A binder for this site on a DUF3168 domain-containing protein faces two kinds of chemistry: strands that expose isoleucine and valine among polar side chains, and neighboring loops rich in charge. Covering the nonpolar groups releases water, but any polar group buried with them needs a new partner.

The target sequence was: MTTRRENILDGVVSALAGTTGVSTRIYRSRAVALSRAETPALIVEWSTDSPDRVSAGTSLSWDLTVTVSVVVRGDKPDEIADPIIESLHNKITADVTLSGLCFDVVPGPHSLQIVDADQPAGVIGCEYVIRYRTRETDLSQAA

The starting design, a helical minibinder of 64 residues, was: RIAEIKSMGFDEDNDMDIYDLVKNGTRLVESGGEKGIKKLEKEFKNSPKFTRAFIKTLRKQLNQ

Predicted starting complex, target first:
Amino acid sequence: MTTRRENILDGVVSALAGTTGVSTRIYRSRAVALSRAETPALIVEWSTDSPDRVSAGTSLSWDLTVTVSVVVRGDKPDEIADPIIESLHNKITADVTLSGLCFDVVPGPHSLQIVDADQPAGVIGCEYVIRYRTRETDLSQAA
Amino acid sequence: RIAEIKSMGFDEDNDMDIYDLVKNGTRLVESGGEKGIKKLEKEFKNSPKFTRAFIKTLRKQLNQ
Repeated sequence: MTTRRENILDGVVSALAGTTGVSTRIYRSRAVALSRAETPALIVEWSTDSPDRVSAGTSLSWDLTVTVSVVVRGDKPDEIADPIIESLHNKITADVTLSGLCFDVVPGPHSLQIVDADQPAGVIGCEYVIRYRTRETDLSQAA
Repeated sequence: RIAEIKSMGFDEDNDMDIYDLVKNGTRLVESGGEKGIKKLEKEFKNSPKFTRAFIKTLRKQLNQ
């Protein structure tokens, strides 16, 4: 038995398959961080999942904030990341229901951090708010 | 979010270590300003060149 949030996060990873420049390097688990990871890569994480009670009902409406972060290494990291960002955005928004896992995917802000080191690095976070519903007393049940 | 920054065993060739440092360090400085920078400097006193370059980047951004 798995929460709807976990199924949605797996759905996001599936939707991102084939993103330009990252091959299969799309991660959710920090366990992969023990290996020498090649760039570019995508990292999918969530930060908040905010419920609201549907009036008179037994259901909750959730706003799940997910960040798809692009990790790049090299000169001009923002230029390296640009086609990757275009690709991931187009993939995650191609079906705003994530194959029936939610009812909306709303794009949020992008953030950029570049580290000017001997080998520069860039981390670009692309936020998406995913709207879905559960039963009030069961996080695994759609409502 | 101060406690989530990995100071021991940081590997600048590990992209997840880089991601964690950059994400959590940026948040720390956005919320704490100069206090955040001083905390990073303390935690990474003997750390690799990459970490010092990142802290320098954050100082530059804070001063803008």

All structures and binding changes described here were computed, not measured.

The first variant put asparagine in place of Asp13 and leucine in place of Phe54. Binder Asp13, in a loop, had grazed target Arg36, while Phe54, on the fourth helix, had rested on target Gln113 and Val115. Predicted engagement of the target intensified, and both substitutions were kept. Asn13 brushed target Ala37, and Leu54 retained only Val115, which binder Val22 now also reached. Binder Asp15 lost its salt bridge to target Arg73. The smaller leucine may have let the helices settle differently, but neither substitution was tested alone.

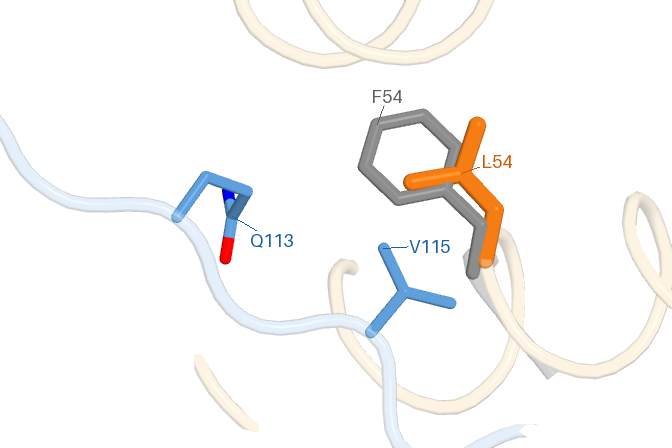
Leucine in place of Phe54 near target Gln113 and Val115, with the old side chain gray, the new one orange and target residues blue. In every panel, a dashed line is a polar contact in that particular model; the description keeps to bonds found in a majority of the models.

Next came alanine in place of Asp15, a second-helix residue that had touched target Ala37, Glu38, Thr39 and Ala41 and hydrogen-bonded to the backbone of the middle two. Relative to the best design so far, predicted binding improved, and alanine stayed. Ala15 made a backbone-to-backbone hydrogen bond with target Ala37 and lay against it and Val71, while binder Ile18 gained contact with target Arg73. A methyl group probably suited this partly nonpolar spot better than a carboxylate, which is costly to strip of water.

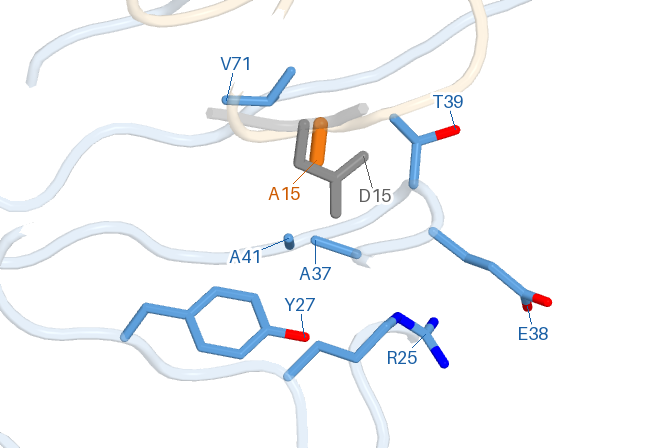
Alanine in place of Asp15, with target Ala37, Glu38, Thr39, Ala41 and Val71.

Tryptophan in place of Met16 was paired with methionine in place of Leu58. Met16 had nestled against target Tyr27, Arg30 and Ile43, while Leu58 had only skimmed target Gln113. Set against the best design so far, this variant was a weaker predicted binder and was dropped. Trp16 added target Ser29 and a backbone hydrogen bond to Arg30, and Met58 leaned on Gln113, which lost its hydrogen bond to binder Thr26. The new contacts may not have repaid that loss or the cost of fitting a bulky indole.

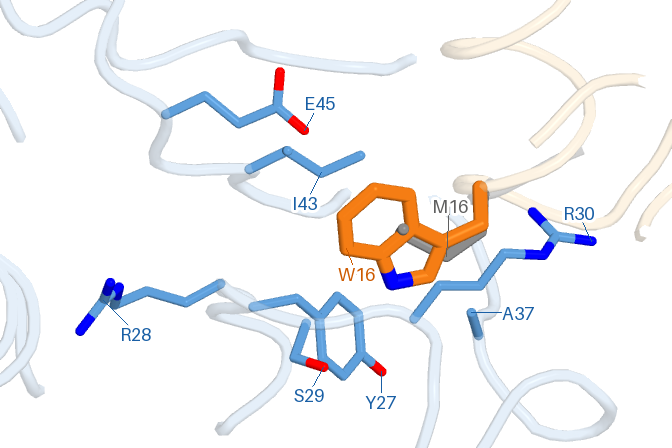
Tryptophan in place of Met16, with target Tyr27, Ser29, Arg30 and Ile43.

The second helix then received histidine in place of Tyr19 and valine in place of Thr26. Tyr19 had spanned target Ile43, Glu45, Ser69, Val71 and Val123, hydrogen-bonding to Glu45, and Thr26 had hydrogen-bonded to target Gln113. The model indicated a stronger interface, and the pair was carried forward. His19 covered Ile43 and Val71 and hydrogen-bonded to Ser69, while Val26 rested on Gln113. Binder Glu4 gained packing and a salt bridge with target Arg30, and binder Met16 reached target Ala33. Either the smaller ring or the nonpolar valine could have improved the fit.

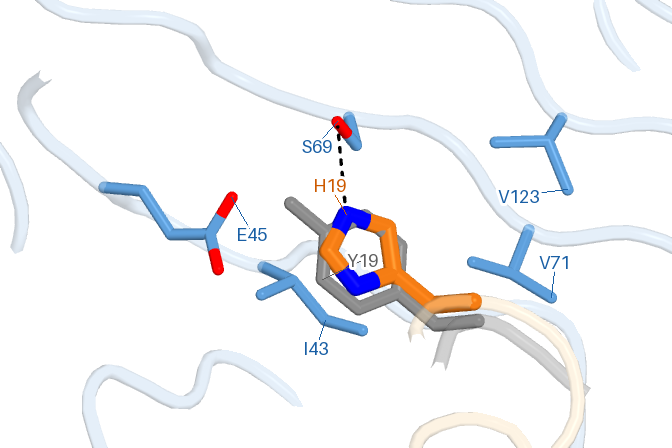
Histidine in place of Tyr19, with target Ile43, Glu45, Ser69, Val71 and Val123.

Isoleucine in place of His19 came with arginine in place of Ala53. His19 had contacted target Ile43, Ser69 and Val71, and Ala53 had sat against target Ala117. The pair left the predicted hold far looser and was discarded. The binder could not be placed reliably, so its new contacts were unknown. Isoleucine cannot replace histidine's side-chain hydrogen bond, and arginine may have crowded Ala117.

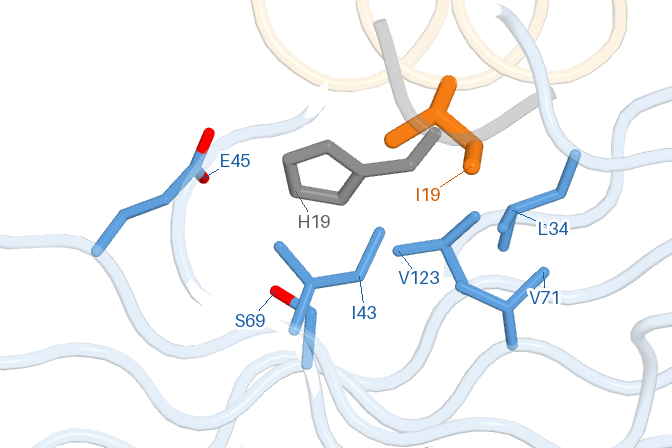
Isoleucine in place of His19, with target Ile43, Glu45, Ser69 and Val71.

Another variant carried proline in place of Asp20 and leucine in place of Val22. Asp20 had formed a salt bridge with target Arg30, and Val22 had touched target Gln113 and Val123. As a variant of the best design so far, it was a far weaker predicted binder and was set aside. No dependable arrangement emerged. Proline lacks the amide hydrogen that a helix uses and may have distorted this one, though the longer leucine could also have interfered.

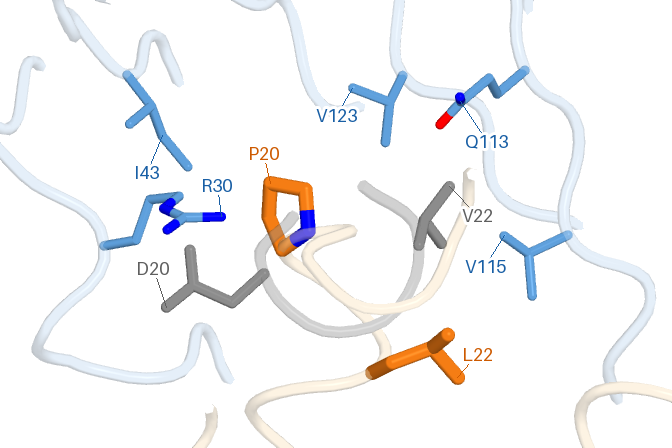
Proline in place of Asp20 and leucine in place of Val22, with target Arg30, Gln113 and Val123.

Tyrosine in place of Glu4 was tried with threonine in place of Gln61. Glu4, on the first helix, had paired with target Arg30, and Gln61 had lightly touched target Gln113. Predicted engagement waned, and neither was kept. Tyr4 lay against target Arg30 and Leu34 without the salt bridge, and Thr61 made no lasting contact. Lost charge pairing or shorter reach could have been responsible.

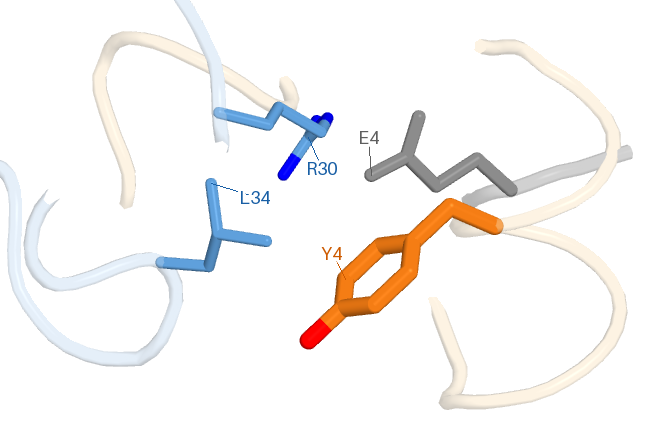
Tyrosine in place of Glu4, with target Arg30 and Leu34.

Then came tyrosine in place of Asn14 and arginine in place of Ile18. Asn14, just before the second helix, had skimmed the target loop from Ala33 to Ala37, while Ile18 had pressed on target Val71 and Arg73. Predicted binding deteriorated sharply, and the variant was dropped. Its placement was uncertain, but a positive charge beside Arg73 or a large ring against the loop could plausibly have disrupted it.

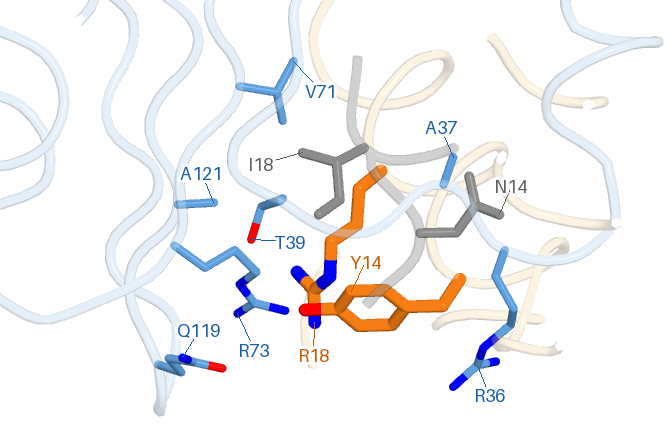
Arginine in place of Ile18 and tyrosine in place of Asn14, overlaid on the earlier pose near target Ala37, Val71 and Arg73.

Glutamine in place of Asp17 accompanied glutamate in place of Asp20. Both aspartates had formed salt bridges with target Arg30. Against the best design so far, this was a much weaker predicted binder and was not retained. The model found no convincing pose. Removing one charge and lengthening the other side chain may have spoiled a closely spaced grip on the arginine.

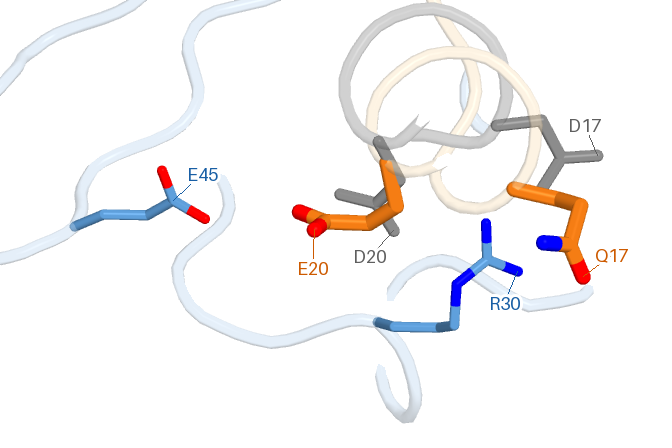
Glutamine in place of Asp17 and glutamate in place of Asp20, overlaid on the earlier pose near target Arg30 and Glu45.

Aspartate in place of Asn14 was tested alone, where the amide had lightly touched the target loop from Ala33 to Ala37. The model indicated a greatly weakened interface, so asparagine stayed. No trustworthy contacts could be read. Since the two side chains are nearly the same shape, the likely cause was the added charge or the lost hydrogen-bond donor.

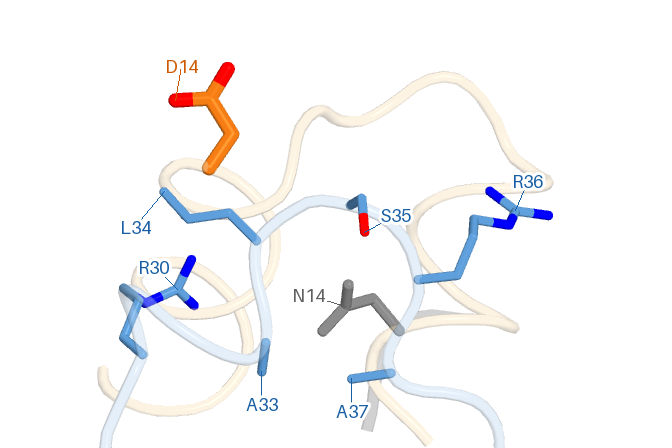
Aspartate in place of Asn14, overlaid on the earlier pose near target Arg30 and Ala33 through Ala37.

Arginine in place of Lys38, on the binder's third helix, came with aspartate in place of Pro48, in a loop. Neither old residue had steadily touched the target. The pair left the predicted hold tighter and was adopted. The new residues made no steady contact either. Elsewhere, binder Glu12 gained a salt bridge to target Arg73, while binder Glu4 lost target Arg30 and binder Met16 lost target Ala33. These contacts did not clearly explain the gain, which may have been indirect.

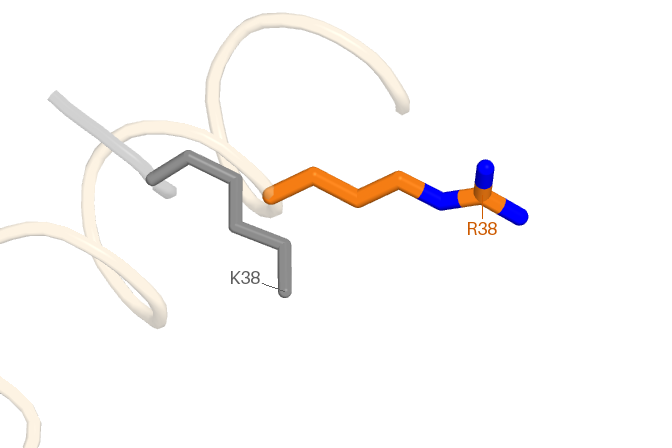
Arginine in place of Lys38, with no target residue near enough to draw.

Aspartate in place of Asn14 was next combined with histidine in place of Met16. By now Asn14 hydrogen-bonded to the backbone of target Leu34 and touched Ala37, while Met16 lay against target Tyr27, Ser29, Arg30 and Ile43. This variant was a far weaker predicted binder and was rejected. It had no reliable pose. Aspartate's inability to donate a side-chain hydrogen bond fitted its earlier result, leaving histidine's share unknown.

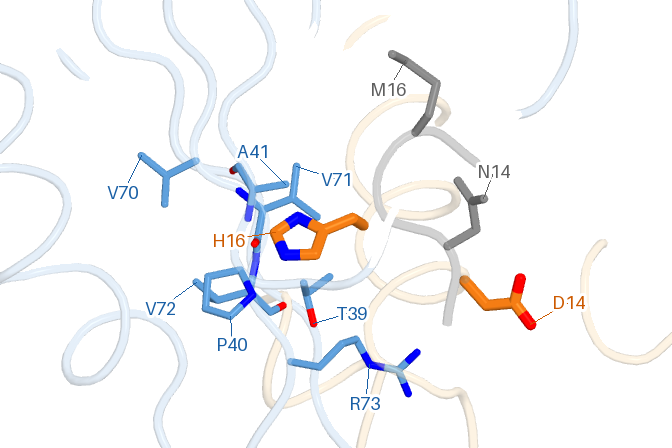
Aspartate in place of Asn14 and histidine in place of Met16, overlaid on the earlier pose with target Thr39, Ala41, Val71 and Arg73.

Serine in place of Thr57 altered a fourth-helix residue that had hydrogen-bonded to the backbone of target Asp116. Predicted engagement waned steeply, and threonine stayed. The binder's position was unresolved. Serine keeps the hydroxyl, so threonine's methyl group may have helped orient it or supported local packing.

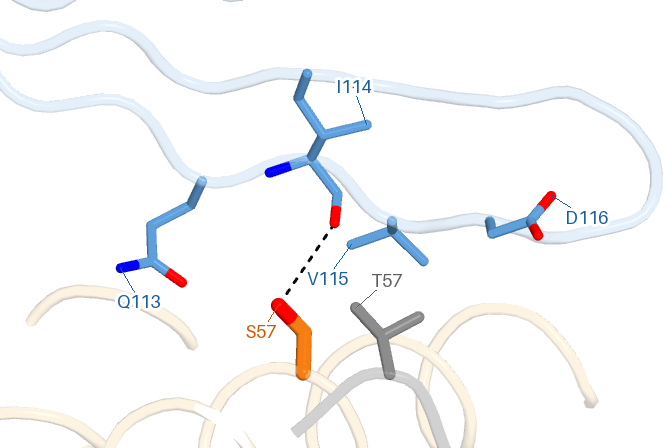
Serine in place of Thr57, with target Gln113, Ile114, Val115 and Asp116.

Aspartate in place of Asn14 was also paired with glutamate in place of Ser31. Asn14 had engaged target Leu34 and Ala37, whereas Ser31 had no regular target partner. Predicted binding deteriorated greatly, and the pair was discarded. No credible pose remained. The aspartate could have sufficed, so little was learned about Glu31.

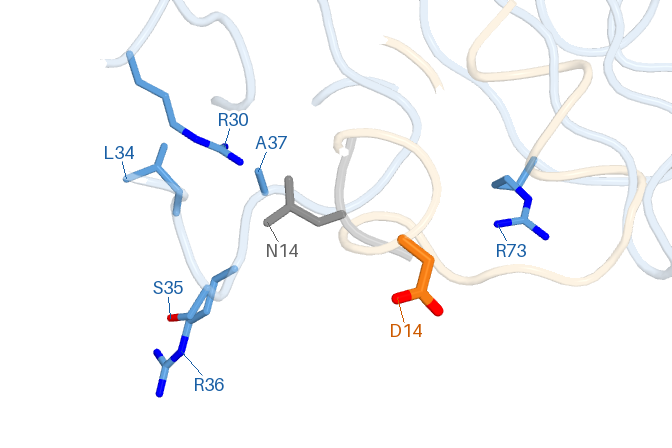
Aspartate in place of Asn14, overlaid on the earlier pose near target Leu34, Ser35, Arg36 and Ala37.

Serine in place of Thr57 was joined by glutamate in place of Gln61. The old residues had hydrogen-bonded to the target's Asp116 backbone and Gln113, respectively. Set against the best design so far, the variant was a far weaker predicted binder and was dropped. Its contacts could not be established, and serine alone might have accounted for the loss.

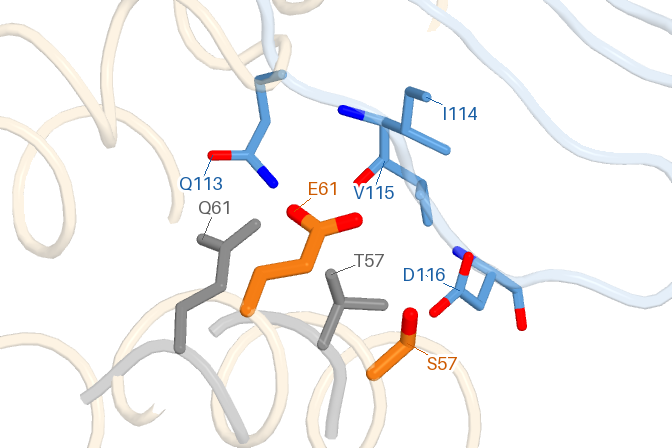
Serine in place of Thr57 and glutamate in place of Gln61, overlaid on the earlier pose near target Gln113 through Asp116.

Histidine in place of Met16 was combined with serine in place of Thr57. Met16 had touched target Tyr27, Ser29, Arg30 and Ile43, and Thr57 had bonded to the target's Asp116 backbone. The model indicated a much weaker interface, and neither was kept. His16 retained all but Ser29, Ser57 preserved the hydrogen bond, and binder Lys60 gained a salt bridge to Asp116. However, binder Glu12 lost its salt bridge to target Arg73, and target Ala37 lost its packing with binder Asn14 and its backbone bond with Ala15. This suggested a wider shift, and that serine's cost was not simply a broken hydrogen bond.

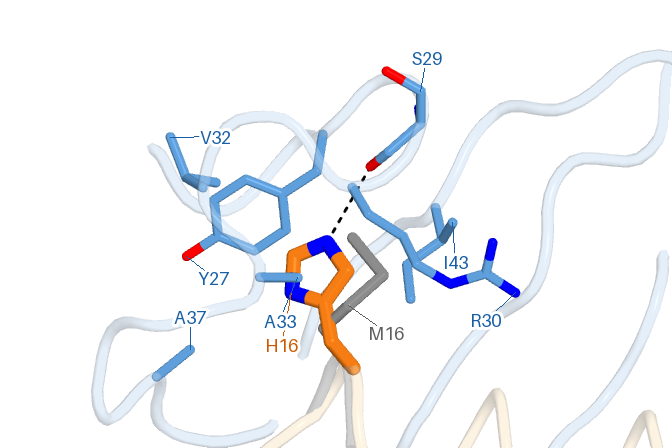
Histidine in place of Met16, with target Tyr27, Ser29, Arg30 and Ile43.

The best design overall carried Asn13, Ala15, His19, Val26, Arg38, Asp48 and Leu54. It had a confidently modelled interface and was predicted to bind far better than the start.

Its sequence was: RIAEIKSMGFDENNAMDIHDLVKNGVRLVESGGEKGIRKLEKEFKNSDKFTRALIKTLRKQLNQ

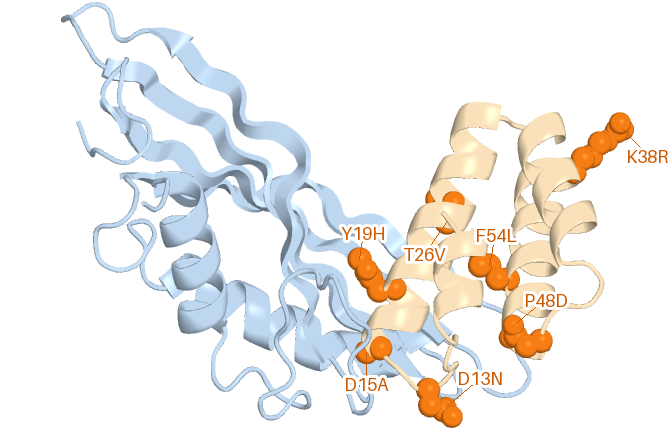
The final complex, with the target pale blue, the binder pale orange and side chains that differ from the start as orange spheres.

The predictions favored modestly sized side chains over the target's strands: binder Ala15 and Ile18 on Val71, Met16 and His19 on Ile43, Val22 and Val26 on Gln113, and Leu54 alongside the larger Phe50 on Val115. Around these they favored complementary charges, with binder Glu12, Asp17, Lys23 and Lys49 facing target Arg73, Arg30, Glu45 and Asp118, respectively.

The clearest preferences, each tested alone, were alanine over aspartate at binder position 15, asparagine over aspartate at 14, and threonine over serine at 57. Less certainly, because the substitutions came in pairs, the predictions disfavored rings at 16, isoleucine at 19, proline within the second helix, arginine at 18 or 53, and disturbing the acidic residues that faced target Arg30.